# Reviewing a minibinder against an Acidimicrobiales lipoprotein

The target was a lipoprotein from Acidimicrobiales, possibly a single domain of it. Its site combined exposed strands with proline-containing loops. All structures and binding effects described here were computed, not measured.

Target sequence: MRNRTAVVAMAVMLGGLTVACSDSEGGAKLYDRAPVPAVPDQTSAIPATGQLPDGQYWADAAEVVDGNIELTLMQAFFGPSCITALGEEDCPNDYGVQVEPSLTMLVMADSTLTATVAADSGQNYVVFGDELSTLISGGQPAGSAPDAYSYTPFPFLVTIDGGVVTELHQIWVP

Starting 81-residue minibinder: DVDRRLIKYRRFYDDNDDPIFLKITLFLDRDGDVRDISVLVHRIPNPDVRDDDRDDRDEVVRVRVRDLLGRVHVIDVLIPR

Predicted complex (target, then binder):
């Protein structure tokens, strides 16, 4: 809990009185526990052009730039059939997420984006803004992260709705 | 131009059973030829194993990746300590 969020849900008086924010009653906090995403039976077809239809996609997320997420769209192969699709080298532990060449594009994140990252324990955690950016670029988790948490660069299940990213949920690849 | 990439994921374990994750990005040109390769390395060290219990020389792992043309690229990946 920090005092750096003097600009929370209540009106902040600018006349030299700053009330400590009572934002502990607000929405999700950084690294709150979140459910593991359901793996869909099918995801949307990857478009041939830079226009991205609404739908769900598997993607690598490599960077966040000014509220845009750099996504590389992909197909995912889970379980024993991965070797058949991708070959043994691309399917460690009979499990892999990798595809043919995919489009890489910047897609604007919705202002209410729900993003979660996956941990080895089978638990997902809520992340926001700068933390998401830090993790996907290979940085270290913030001090509020669970002690055992370490970011692993696995793909995300991405929801596009209204042309923007509204959900971004990492999957753990065993 | 369209930015095309091929992403590959690898996992292996070092001598201390610490998992090492690689995200290998192949940057492609319009013909599918690989123009650059980037590797993100993530090691999860076992907290009960001291770093001085293992060789602290540069750990280099040789990794093979196949591109869309069927060509195999062999890359040396530095695993940080």

The binder's first strand ran past target Thr104, Glu70 and Asp60, while its second and third met the target loop from Ser150 to Phe154. Each round altered the parent sequence, the best design up to then.

## Round 1

Ile7Leu+Lys8Tyr+Tyr9Asn changed the first strand. Ile7 had touched target Asp60 and Thr72, Lys8 had paired with target Asp90, and Tyr9 had hydrogen-bonded to Asp60. With these substitutions, predicted affinity slipped. No reliable pose emerged, and no single substitution could be blamed.

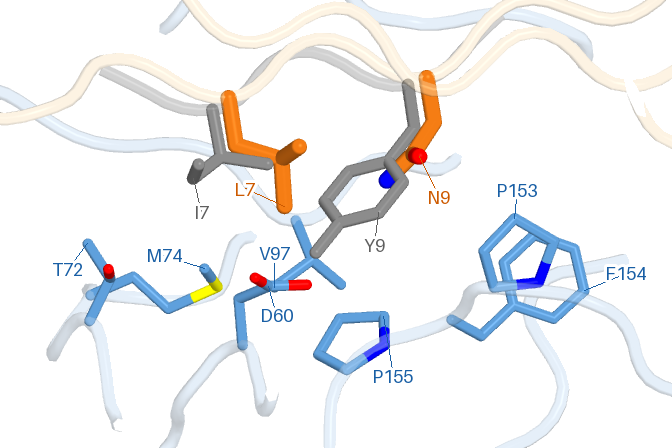
Tyr9Asn and Ile7Leu overlaid on the parent's pose near target Asp60 and Thr72, with old side chains gray, new ones orange and target residues blue. Only one of the repeated predictions is pictured each time, with dashes for its possible hydrogen bonds; the text follows the consensus of the predictions, so the two can differ.

## Round 2

Tyr9Ile alone removed a ring that lay against target Val97 and Pro155. The variant was predicted to engage the target less strongly than the parent. Its placement was uncertain, but isoleucine probably could not replace tyrosine's reach or its hydrogen bond to target Asp60.

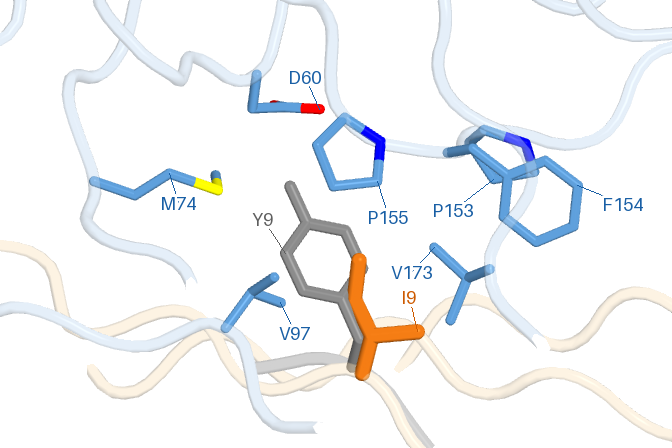
Tyr9Ile beside target Asp60, Val97 and Pro155.

## Round 3

His42Phe replaced a third-strand residue that hydrogen-bonded to target Ser150 and the Tyr151 backbone. The result was a far tighter binder in the model and became the parent. Phe42 rested against target Gly138, Tyr151 and Pro153. This patch apparently rewarded a nonpolar ring enough to outweigh losing those hydrogen bonds and others from binder Arg11.

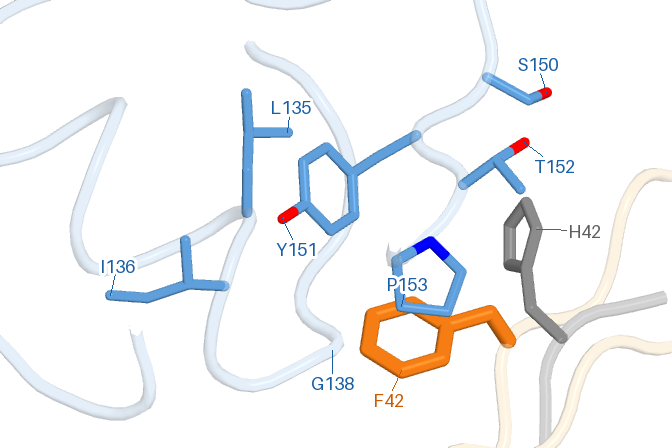
His42Phe among target Gly138, Ser150, Tyr151 and Pro153.

## Round 4

Asp3Phe altered a loop residue that touched target Thr104 and shared a backbone hydrogen bond with it. Checked computationally, it looked like a major downgrade. No dependable pose remained; a bulky ring may have disturbed the backbone pairing.

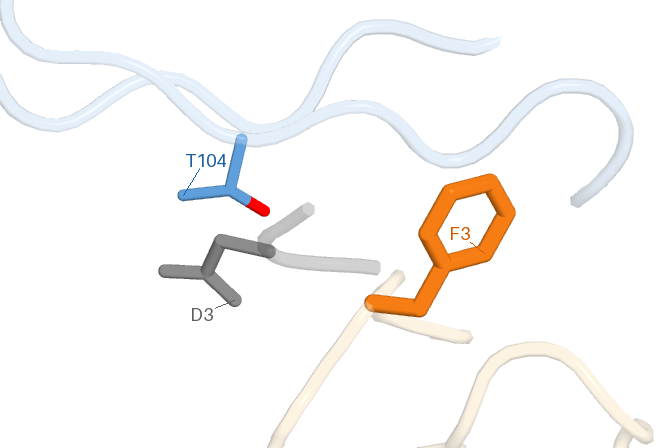
Asp3Phe overlaid on the parent's pose at target Thr104.

## Round 5

Ile7Val shortened a side chain touching target Asp60, Thr72 and Met74. It left the binder about as sticky in the prediction and was not kept. Val7 lost Met74 but held the other two, suggesting that the extra carbon mattered little.

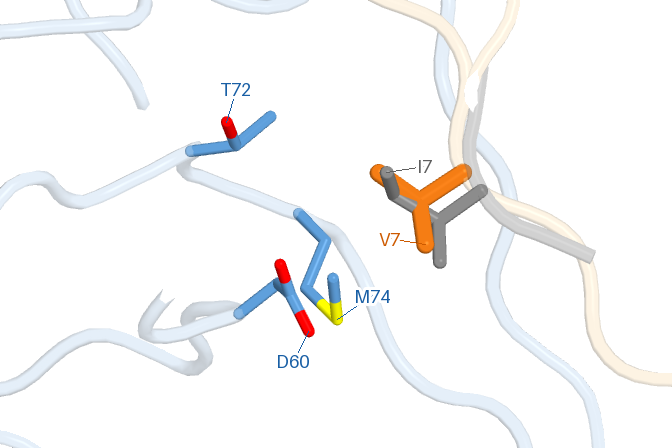
Ile7Val near target Asp60, Thr72 and Met74.

## Round 6

Arg5Lys+Leu6Tyr changed two neighbors. Arg5 had formed a salt bridge with target Glu70 and hydrogen bonds with Ser102 and Thr104, while Leu6 lacked a steady partner. Once both were introduced, the modelled interaction weakened sharply, with no trustworthy pose. Lysine may not have matched arginine's broader hydrogen bonding, or Tyr6 may have crowded the interface.

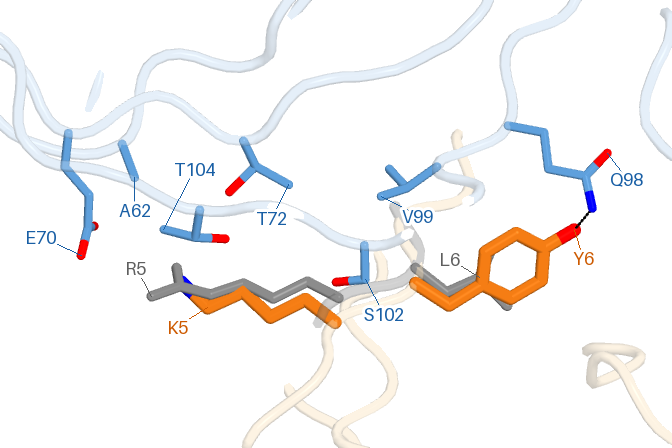
Arg5Lys+Leu6Tyr near target Glu70, Val99, Ser102 and Thr104.

## Round 7

Ile7Leu+Lys8His altered the residues facing target Thr72 and Asp90, respectively. Computed affinity fell. Leu7 no longer reached target Met74, and His8 found no lasting partner. Giving up a salt bridge for nothing could explain the loss, as could leucine's weaker preference for strands.

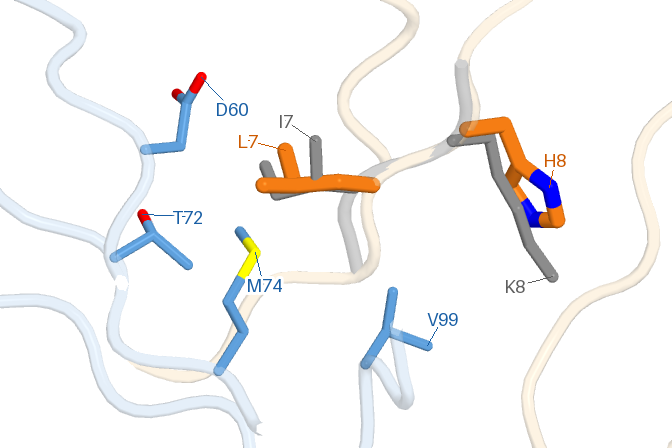
Ile7Leu+Lys8His near target Asp60, Thr72, Met74 and Val99, with the parent overlaid on the new pose.

## Round 8

Leu28Phe+Leu68His changed a second-strand residue without steady target contact and a loop residue touching target Val99 and Glu100. The variant was predicted to bind more strongly and became the parent. Both new rings met target Pro101, as did binder Leu6, and His68 also touched Glu100. Covering the proline plausibly helped, though neither substitution was isolated.

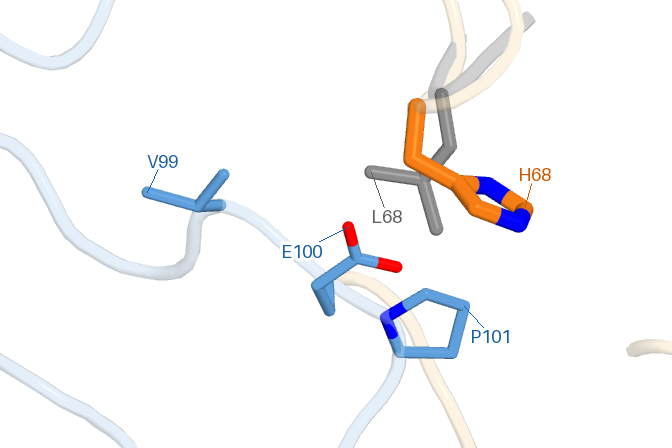
Leu68His beside target Val99, Glu100 and Pro101.

## Round 9

In Ile7Val+Lys8Leu+Asn16Asp, Ile7 had touched target Thr72 and Met74, Lys8 had paired with target Asp90, and Asn16 had no regular partner. The result was a tighter predicted binder and was carried forward.

Leu8 settled against target Val99, and binder Tyr9 gained packing on target Asp60, Met74 and Pro155. Since Val7 had been neutral earlier, trading the salt bridge for nonpolar contact was a plausible cause. Asp16 made no steady contact but could not be excluded.

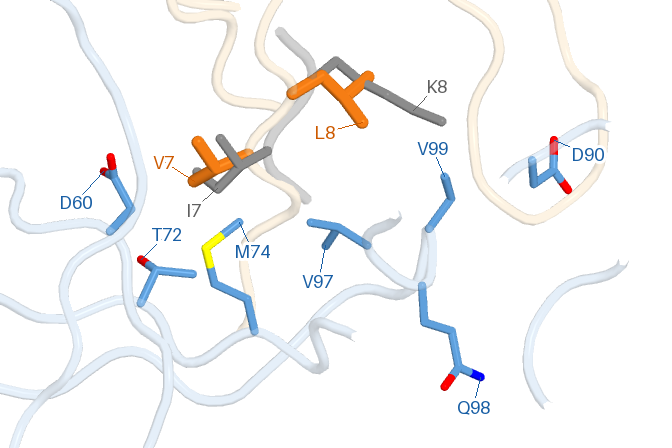
Ile7Val+Lys8Leu near target Thr72, Asp90 and Val99.

## Round 10

Arg4Phe+Leu40Phe replaced Arg4, which hydrogen-bonded to the target Ala48 backbone and touched Pro101 and Ser102, and Leu40, which touched target Ser137. In the model this looked like a steep downgrade, with no settled pose. Phenylalanine could not supply arginine's side-chain hydrogen bonds, and either ring may have fitted poorly.

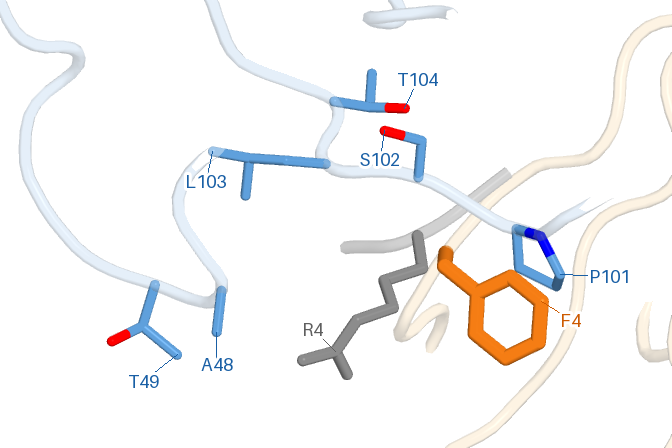
Arg4Phe overlaid on the parent's pose near target Ala48, Pro101 and Ser102.

## Round 11

Phe42His+His68Leu restored two starting residues, removing rings that touched target Gly138, Tyr151 and Pro153, and target Val99 and Pro101, respectively. The pair made the binder much less sticky in the prediction.

His42 regained its hydrogen bonds, but the pose shifted, and binder Asp3 and Arg4 lost theirs to target Thr104 and Ala48. Round 3 suggested that losing Phe42 contributed.

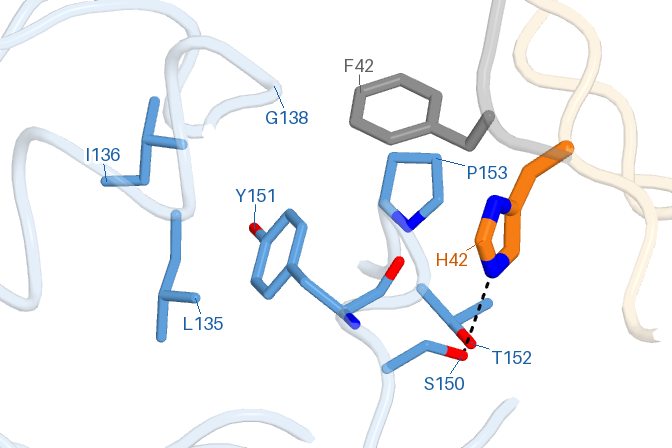
Phe42His near target Gly138, Ser150, Tyr151 and Pro153.

## Round 12

Pro19Thr+Ile44Val changed a second-strand proline without steady target contact and a third-strand residue touching target Ser150. The modelled interaction strengthened, and both were kept. The contacts did not explain this: Val44 still touched Ser150, and Thr19 gained no partner. Threonine may simply have suited the strand better than proline, which lacks a backbone NH.

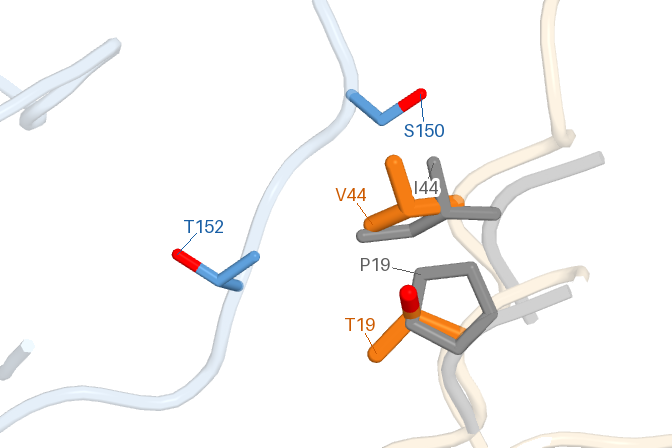
Pro19Thr+Ile44Val, with target Ser150 and Thr152.

## Round 13

Asp3Tyr+Arg11Leu replaced residues that hydrogen-bonded to the backbones of target Thr104 and Pro174, respectively. Predicted affinity dropped steeply, and the binder could not be placed reliably. As in round 4, a ring at position 3 may have been disruptive, although losing Arg11 confounded the comparison.

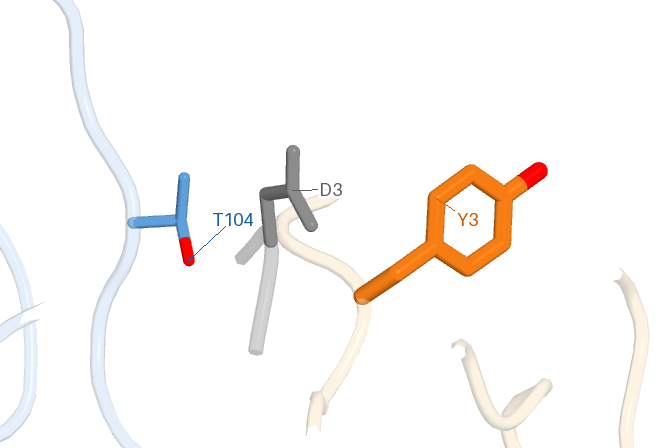
Asp3Tyr overlaid on the parent's pose at target Thr104.

## Round 14

Arg5Met+Phe21Arg removed Arg5's salt bridge with target Glu70 and Phe21's packing on target Thr152, Pro153 and Phe154. The variant was expected to engage the target far less strongly, and its pose was unresolved. Either losing the charge pair or placing a charge on a largely nonpolar patch could have been responsible.

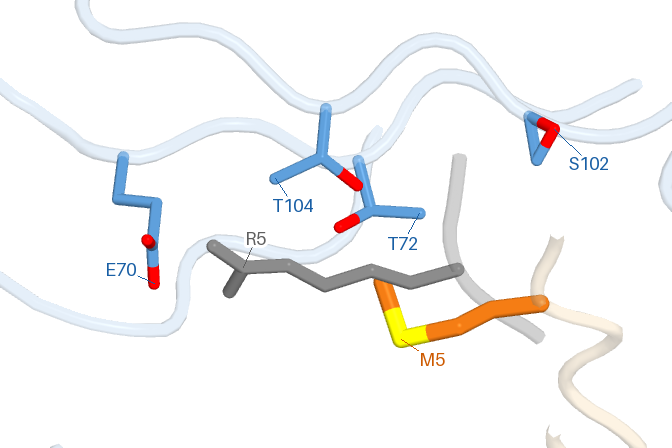
Arg5Met near target Glu70, Ser102 and Thr104.

## Round 15

Leu40Gln+Val44Ala+His68Gln replaced residues touching target Ser137, Ser150, and Val99 and Pro101, respectively. The result was a much looser binder by computation. All three new side chains only grazed the target, the pose moved, and binder Leu8 lost target Val99. Smaller or more polar residues probably left too little packing.

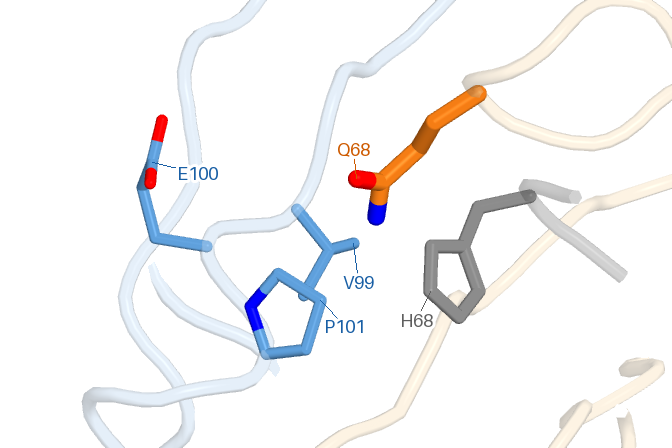
His68Gln beside target Val99, Glu100 and Pro101.

## Round 16

Phe42His+Val44Ile reverted two third-strand positions. Phe42 had covered target Ile136, Gly138, Tyr151 and Pro153, and Val44 had touched target Ser150. The calculation indicated a downgrade. His42 hydrogen-bonded to the Tyr151 backbone but missed Ile136 and Gly138, while Ile44 only brushed the loop. Nonpolar coverage again seemed worth more than that hydrogen bond.

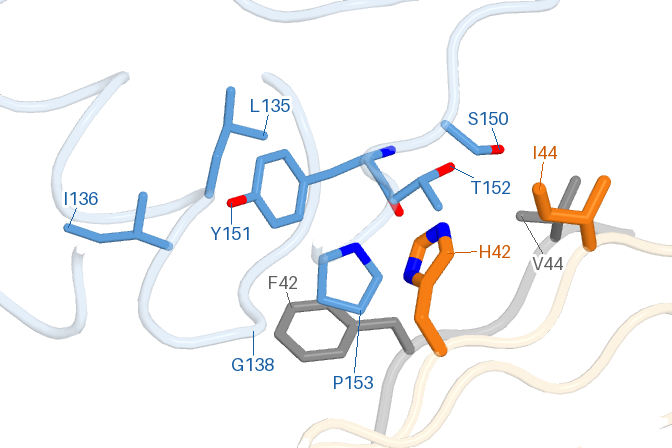
Phe42His+Val44Ile near target Ile136, Gly138, Ser150 and Tyr151.

## Round 17

Phe42Tyr+His68Asp added a hydroxyl to the ring near target Ile136 and Tyr151 and replaced the histidine on target Val99 and Pro101. The pair made the binder far less sticky in the model, leaving no credible pose. The hydroxyl may have been poorly accommodated, or Asp68 may have been repelled by target Glu100.

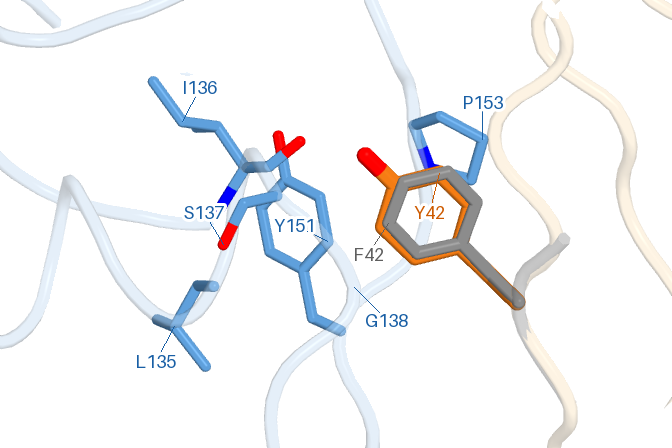
Phe42Tyr overlaid on the parent's pose near target Ile136, Gly138 and Tyr151.

## The final design

The best design came from round 12 and carried Ile7Val+Lys8Leu+Asn16Asp+Pro19Thr+Leu28Phe+His42Phe+Ile44Val+Leu68His. It had a confidently modelled interface and was predicted to bind far better than the starting design.

Final sequence: DVDRRLVLYRRFYDDDDDTIFLKITLFFDRDGDVRDISVLVFRVPNPDVRDDDRDDRDEVVRVRVRDHLGRVHVIDVLIPR

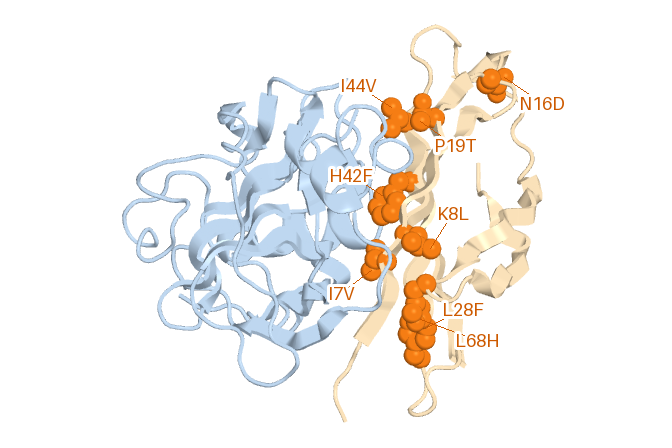
The final complex, with the target pale blue, the binder pale orange and side chains that differ from the start as orange spheres.

## What the target wants

The predictions favored nonpolar coverage around target Pro153. Binder Phe42 had the clearest support, flanked by Phe21, Leu40 and Val44. They also favored covering target Val99 and Pro101 with binder Leu8, Phe28 and His68, though these arrived only in combinations.

The favored designs kept their polar anchors: binder Asp3 at target Thr104, Arg4 at Ala48, Arg5 at Glu70, and Tyr9 and the untested Lys23 at Asp60. Position 7 accepted isoleucine or valine, and the salt bridge to target Asp90 appeared dispensable.

Single substitutions argued against phenylalanine at binder position 3, isoleucine at 9 and histidine at 42. Combined substitutions gave weaker grounds to avoid replacing Arg4, Arg5, Arg11 or Phe21, or introducing leucine at 7, tyrosine at 42, or glutamine or aspartate at 68.